Engineer: The binder covers a surface of an Actinomycetes N-acetyltransferase where helices, strands and loops present tryptophans and other hydrophobic side chains among charged ones.

The target sequence is: MAIRLARADDLAAIERFAVDVVPAHYAPILGEDAALAQLQWWTPARMQPAVEAHRVHVAVEGQAIVGVAETGVLGEDHVVWKLYLAPELRGRAIGADLLQHAVAPLRKVTDHVLVEHFAGNTKAARFYEREGWAVVRTEASRSGDPAAAIVWRRFTFAR

The starting design, a 63-residue minibinder, is: MKAFDEYTEEEKAEILAEAEKMGFVFDLDELKEFLTEYIKENGRKDYTKKEIAIQMIKFERYY

Structure prediction before any mutation:
Amino acid sequence: MAIRLARADDLAAIERFAVDVVPAHYAPILGEDAALAQLQWWTPARMQPAVEAHRVHVAVEGQAIVGVAETGVLGEDHVVWKLYLAPELRGRAIGADLLQHAVAPLRKVTDHVLVEHFAGNTKAARFYEREGWAVVRTEASRSGDPAAAIVWRRFTFAR
Amino acid sequence: MKAFDEYTEEEKAEILAEAEKMGFVFDLDELKEFLTEYIKENGRKDYTKKEIAIQMIKFERYY
């Protein structure tokens, strides 16, 4: 298993990975329609600028993509927008390794990185808490559903 | 923040460009939908084009 930057020729494989992983992950949290809507963020058109900017990182086993991470910005903040692993992977170390690979370039340009996850995504909450990403705020969902509220967490680079 | 038709085409393009700097590509129909729904729910806000782009990104990602 290797971790590397995504390339343009990975875009179709990244979308296929998302189809297999993302709706199944979110359906228990958001319901089926909202879970399927998450795929809009994984199309080649939406991912291509991030890949070209070296913001997308993949975990690869053989020829298969088994994990995807993406960083970006929101206003002045650097953000992890995506961190996903194939369900067959058991190790949080693989998720932690992929996350660290994705944020490592940001050490040069910022002292901290944010991540967001739905409040109902309790596995993500436990993972980020263990990895040192502390809650800084929670934003209510538009629907009022507490599970769809957005938890924002921050990681601060060690000096 | 104004209704969609109250922005010039240049201003609309500037809002979309701010989102693209953050890594999000939207089209004019998505901008129109966002502005319509946001104003309906929250009223008009005194936002810069960058702040509009931030709220549009959150709107499209949040439930």

How should I read the comparisons?

Analyst: Every structure and binding effect here is computed, and none is measured. Each variant is compared with the reference, meaning the best design so far. Mutations are always in the binder.

Engineer: What does R61Y do? In helix 3, R61 lies against the target's W41 and W81 and forms a salt bridge with its E116.

Analyst: It comes out behind in the prediction, with no dependable placement on the target. Tyrosine could plausibly lie against tryptophans, but it lacks the positive charge to pair with E116.

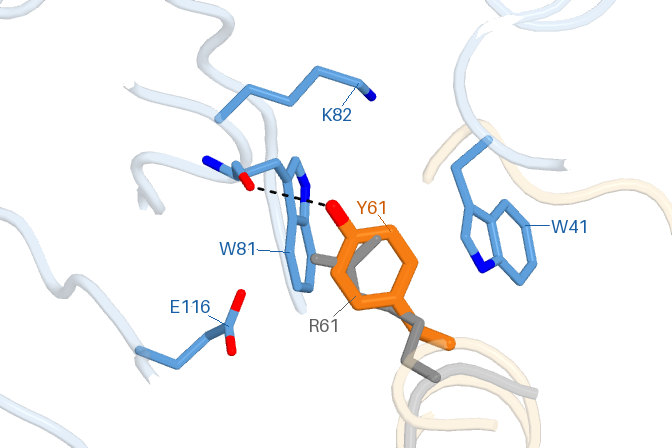
R61Y beside target W41, W81, K82 and E116, with the old side chain gray, the new one orange and target residues blue. Throughout, dashed lines are the polar contacts of just the one model drawn; only those that persist from model to model count as bonds in the text.

Engineer: And K50R? This helix 3 lysine touches target G75 and pairs with target E76.

Analyst: The two come out level, so K50 stays. Arginine still touches G75 and hydrogen-bonds to its backbone, but the salt bridge and some contacts elsewhere disappear. The gains and losses may cancel.

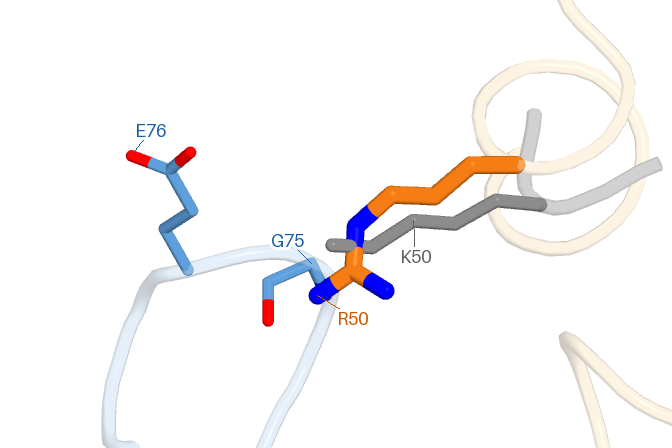
K50R with target G75 and E76.

Engineer: What about R61N, replacing the arginine that meets target W41, W81 and E116?

Analyst: That variant falls far behind in the prediction, and its bound position is uncertain. Asparagine is short and neutral, so it probably supplies neither the reach along the tryptophans nor the charge pairing.

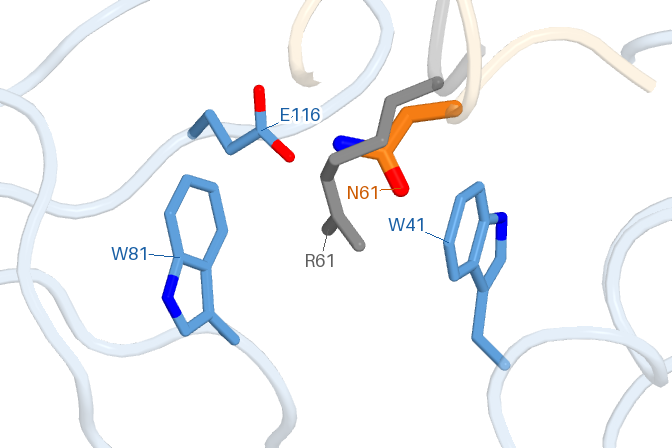
R61N laid onto the earlier design's pose, with target W41, W81 and E116.

Engineer: In helix 1, M22 rests on target V73 and L74. How does M22F fare?

Analyst: It comes out far behind, with no arrangement reliable enough to read contacts from. My inference is that methionine's slender, flexible chain fits against this strand in a way a rigid ring cannot.

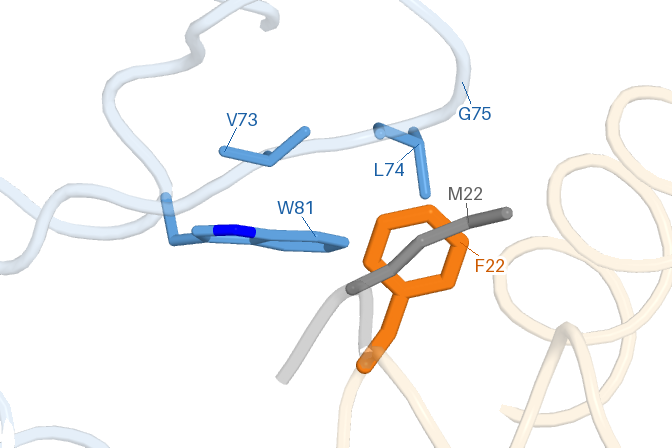
M22F near target V73, L74, G75 and W81.

Engineer: Loop residue V25 touches target P49, and its backbone hydrogen-bonds to target R46. What happens with V25E?

Analyst: The prediction puts it behind the reference and leaves the docking unresolved. Although glutamate could in principle pair with R46, it may be a poor substitute for valine's nonpolar contact with the proline.

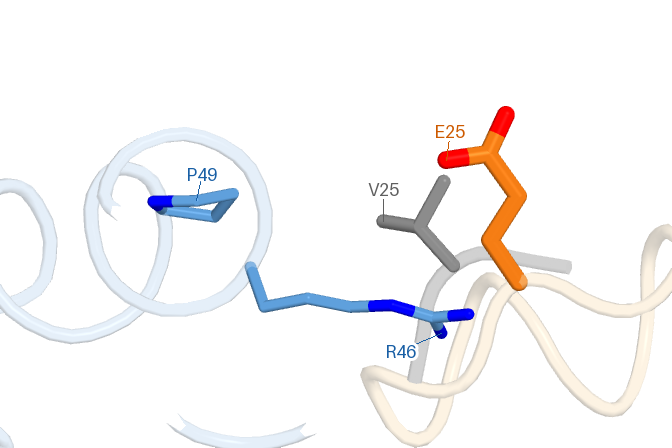
V25E with target R46 and P49.

Engineer: How about M22Y, at the methionine lying on target V73 and L74?

Analyst: Tyrosine lands far behind, and no clear binding mode emerges. It likely shares phenylalanine's difficulty with shape, and adds a hydroxyl that is costly to bury.

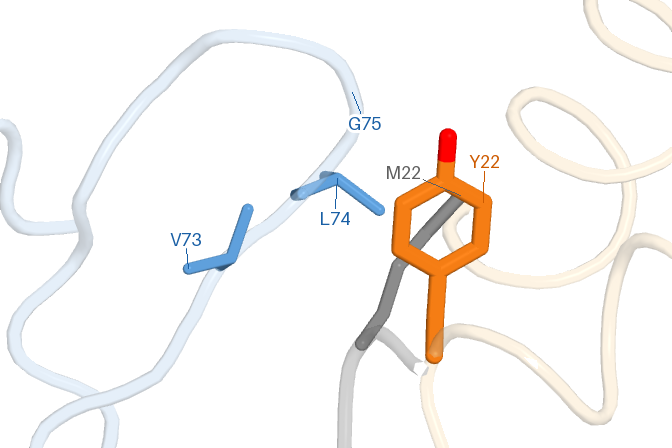
M22Y beside target V73, L74 and G75.

Engineer: And M22L, against those same target residues?

Analyst: Far behind in the prediction too, again without a trustworthy placement. Leucine is hydrophobic and close to methionine in size, which suggests that those properties are insufficient and that an unbranched, flexible chain matters.

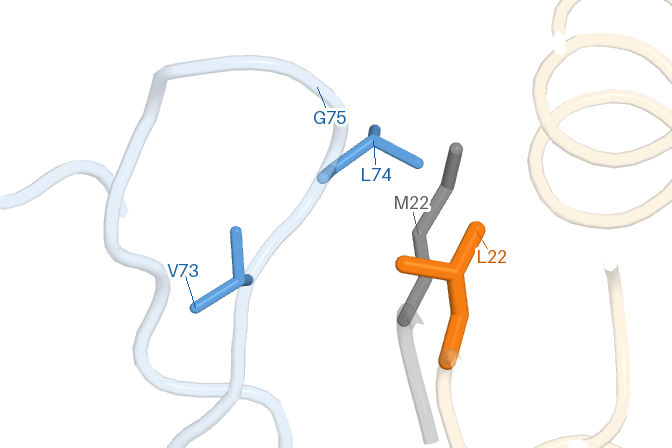
M22L beside target V73, L74 and G75.

Engineer: F59 in helix 3 leans on target R142 and hydrogen-bonds to it through the backbone. What does F59L give?

Analyst: A variant that comes out behind, with an uncertain position on the target. A flat aromatic face may suit arginine better than leucine does. The starting design remains the reference.

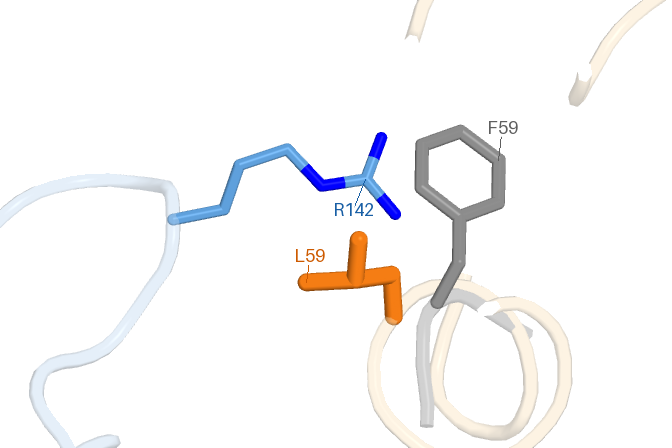
F59L with target R142.

Engineer: Its neighbor E60 sits against target W41. What about E60M?

Analyst: This comes out ahead in the prediction and becomes the reference. Methionine also lies on W41, and a nonpolar chain probably suits the indole better than a carboxylate. Elsewhere, binder E41 gains a salt bridge with target R142, while binder Y62 trades its hydrogen bonds to target E139 and W152 for one to E116, so the benefit may not be purely local.

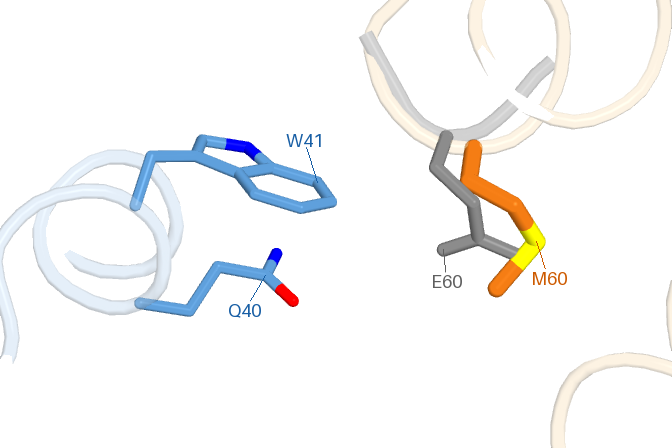
E60M next to target Q40 and W41.

Engineer: What does Y63Q do? The terminal tyrosine touches target L30, A34 and F118, with hydrogen bonds to Q38 and the backbones of A34 and R142.

Analyst: The prediction has it roughly even, and Y63 is kept. Glutamine only grazes R142. The contacts don't explain why giving up so much costs so little.

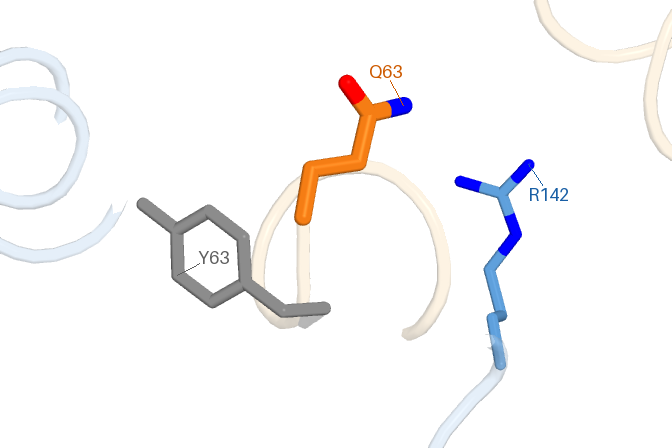
Y63Q with target R142, the old binder laid onto the new pose.

Engineer: And Y62R? In the reference, this loop tyrosine contacts target E116 and I150, hydrogen-bonds to E116, and bonds through its backbone to target R142.

Analyst: It comes out far ahead, so the reference now carries E60M and Y62R. Arginine forms salt bridges with target E116 and E139 and lies against R142 and I150, while binder I57 gains contact with target W81. A positive charge between two acidic side chains is the likely advantage.

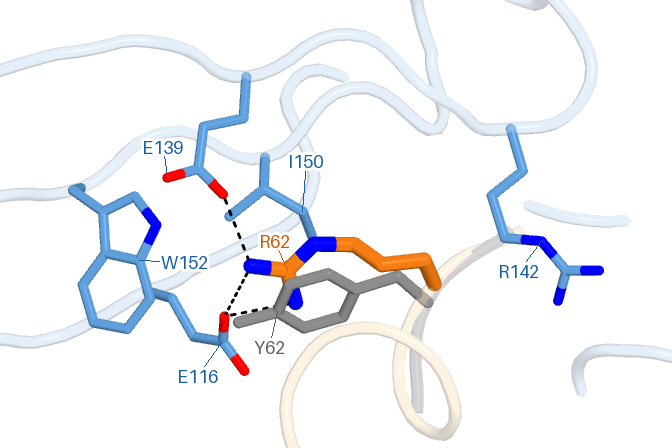
Y62R among target E116, E139, R142, I150 and W152.

Engineer: Loop residue F26 rests on target W41. How does F26M compare?

Analyst: It ties with the reference, more or less, and is not carried forward. Methionine keeps the W41 contact, with gains and losses elsewhere. An aromatic ring seems unnecessary here.

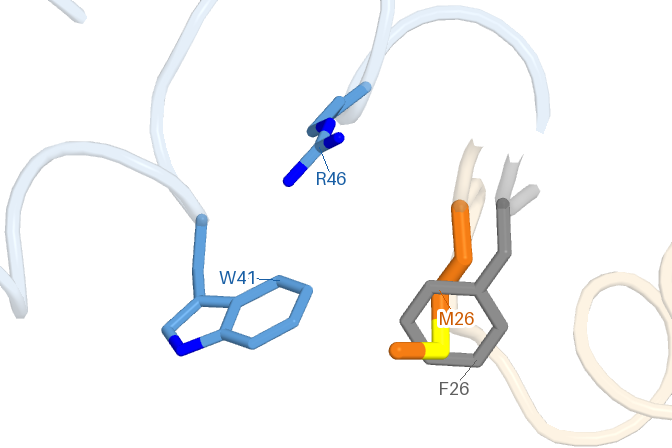
F26M with target W41 and R46.

Engineer: What happens with M22W, where methionine meets target V73 and L74?

Analyst: The variant drops far behind in the prediction. Tryptophan touches V73 and G75 but leaves L74, and binder I57 loses target W81. As with the other replacements, it apparently cannot reproduce methionine's pliable fit.

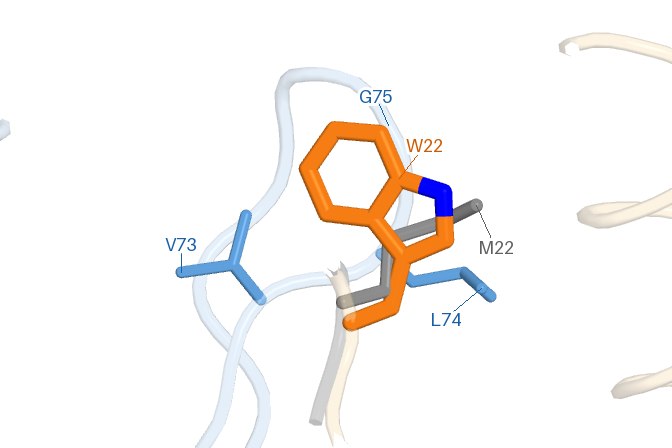
M22W beside target V73, L74 and G75.

Engineer: What about F59D, at the ring lying against target R142?

Analyst: It comes out far behind. Despite its opposite charge, aspartate hardly reaches R142. Binder R62 also loses contact with that arginine, and binder Y63 lets go of target A34 and Q38. Taken with F59L, this suggests that the ring helps seat the binder's tail.

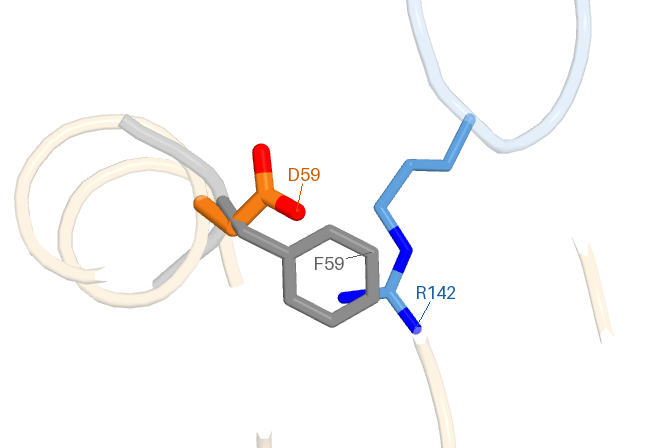
F59D with target R142.

Engineer: I57 in helix 3 contacts target L74 and W81. What does I57W do?

Analyst: In the prediction it trails far behind. Tryptophan keeps both partners and reaches target E116 and W152, but binder M22 and K58 lose L74, and binder I54 loses target G75. The larger ring may win its own contacts by displacing its neighbors.

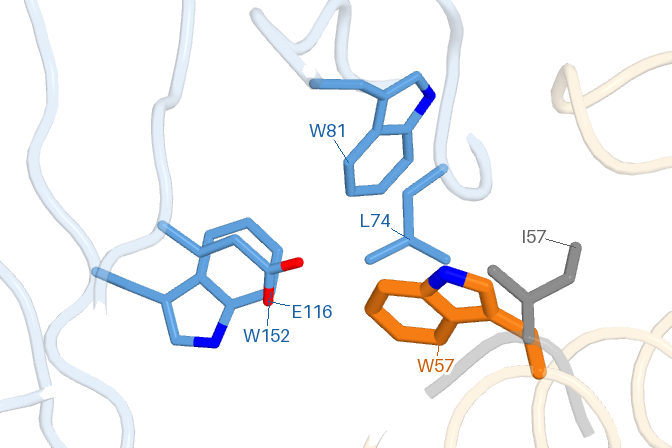
I57W among target L74, W81, E116 and W152.

Engineer: And F26I, at the phenylalanine on target W41?

Analyst: Neither ahead nor behind, so F26 remains. Isoleucine holds the W41 contact, though binder R61 loses its own amid other shifts. Together with F26M, this suggests that several hydrophobic shapes can serve.

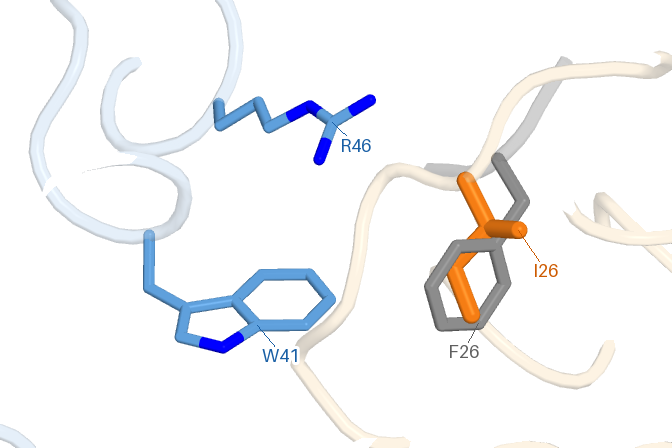
F26I with target W41 and R46.

Engineer: L28 in helix 2 has no consistent contact with the target. How does L28E fare?

Analyst: It comes out ahead in the prediction, joining E60M and Y62R in the reference. Glutamate makes no lasting contact either, so the interface offers no explanation. An effect on the binder's own helix or overall charge is possible, but speculative.

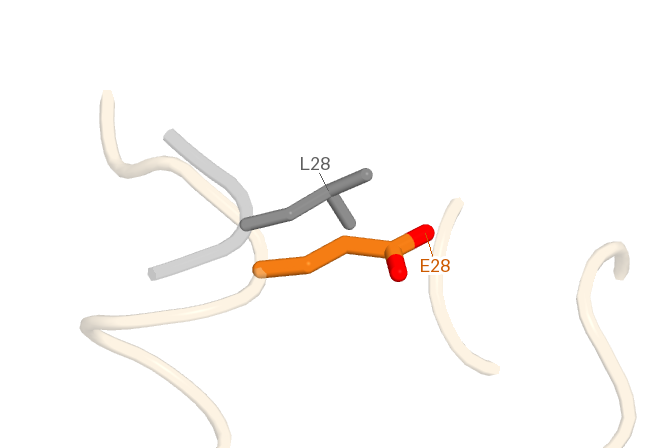
L28E, with no target residue close enough to be drawn.

Engineer: Loop residue G23 just brushes target R55. What comes of G23L?

Analyst: The prediction places it far behind. Leucine settles against target P49 and R55, yet binder Y63 loses target L30 and Q38, and the salt bridge to target R142 passes from binder E41 to E33. Glycine may permit a turn or a close approach that leucine disturbs.

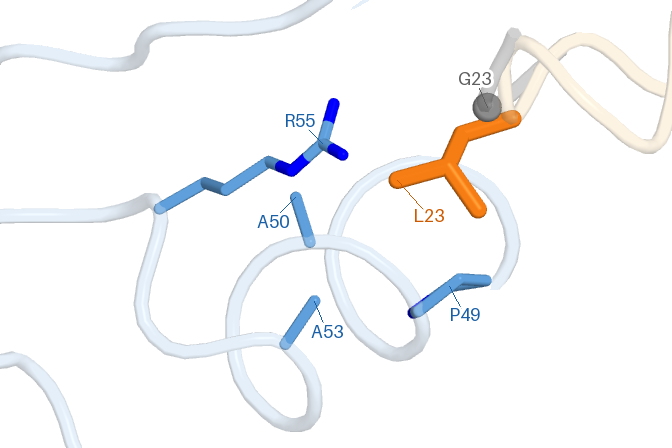
G23L near target P49, A50, A53 and R55.

Engineer: Which design is best overall?

Analyst: The one with L28E, E60M and Y62R. It comes out far ahead of the start in the prediction, and its interface is modelled with confidence.

Its sequence is: MKAFDEYTEEEKAEILAEAEKMGFVFDEDELKEFLTEYIKENGRKDYTKKEIAIQMIKFMRRY

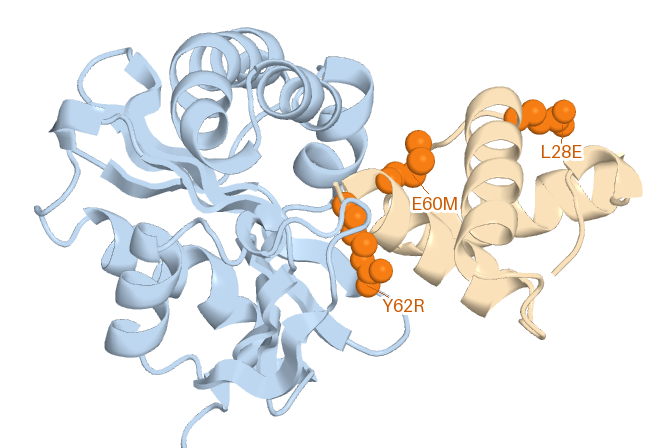
The whole final complex, with the target pale blue, the binder pale orange and side chains that differ from the start as orange spheres.

Engineer: So what does this target want from a binder?

Analyst: The predictions favor well-fitted hydrophobic cover over the target's V73, L74, W41 and W81. On the binder, that means methionine at 22, isoleucine over tryptophan at 57, and methionine over glutamate at 60, while position 26 accepts phenylalanine, methionine or isoleucine. Binder F24 and I54 also line this surface, though no variant tests them.

They also favor arginines at binder positions 61 and 62, facing target E116 and E139, and phenylalanine at 59 against target R142. Glutamate is preferred to leucine at 28 for reasons that remain unclear, and K50R and Y63Q make little difference.

The changes to avoid, by these predictions, are rings or branching at 22, extra bulk at 23 or 57, glutamate at 25, and loss of the ring at 59 or the arginine at 61. A side chain that touches more of the target can still lower predicted binding, so judge each mutation by what happens across the whole interface.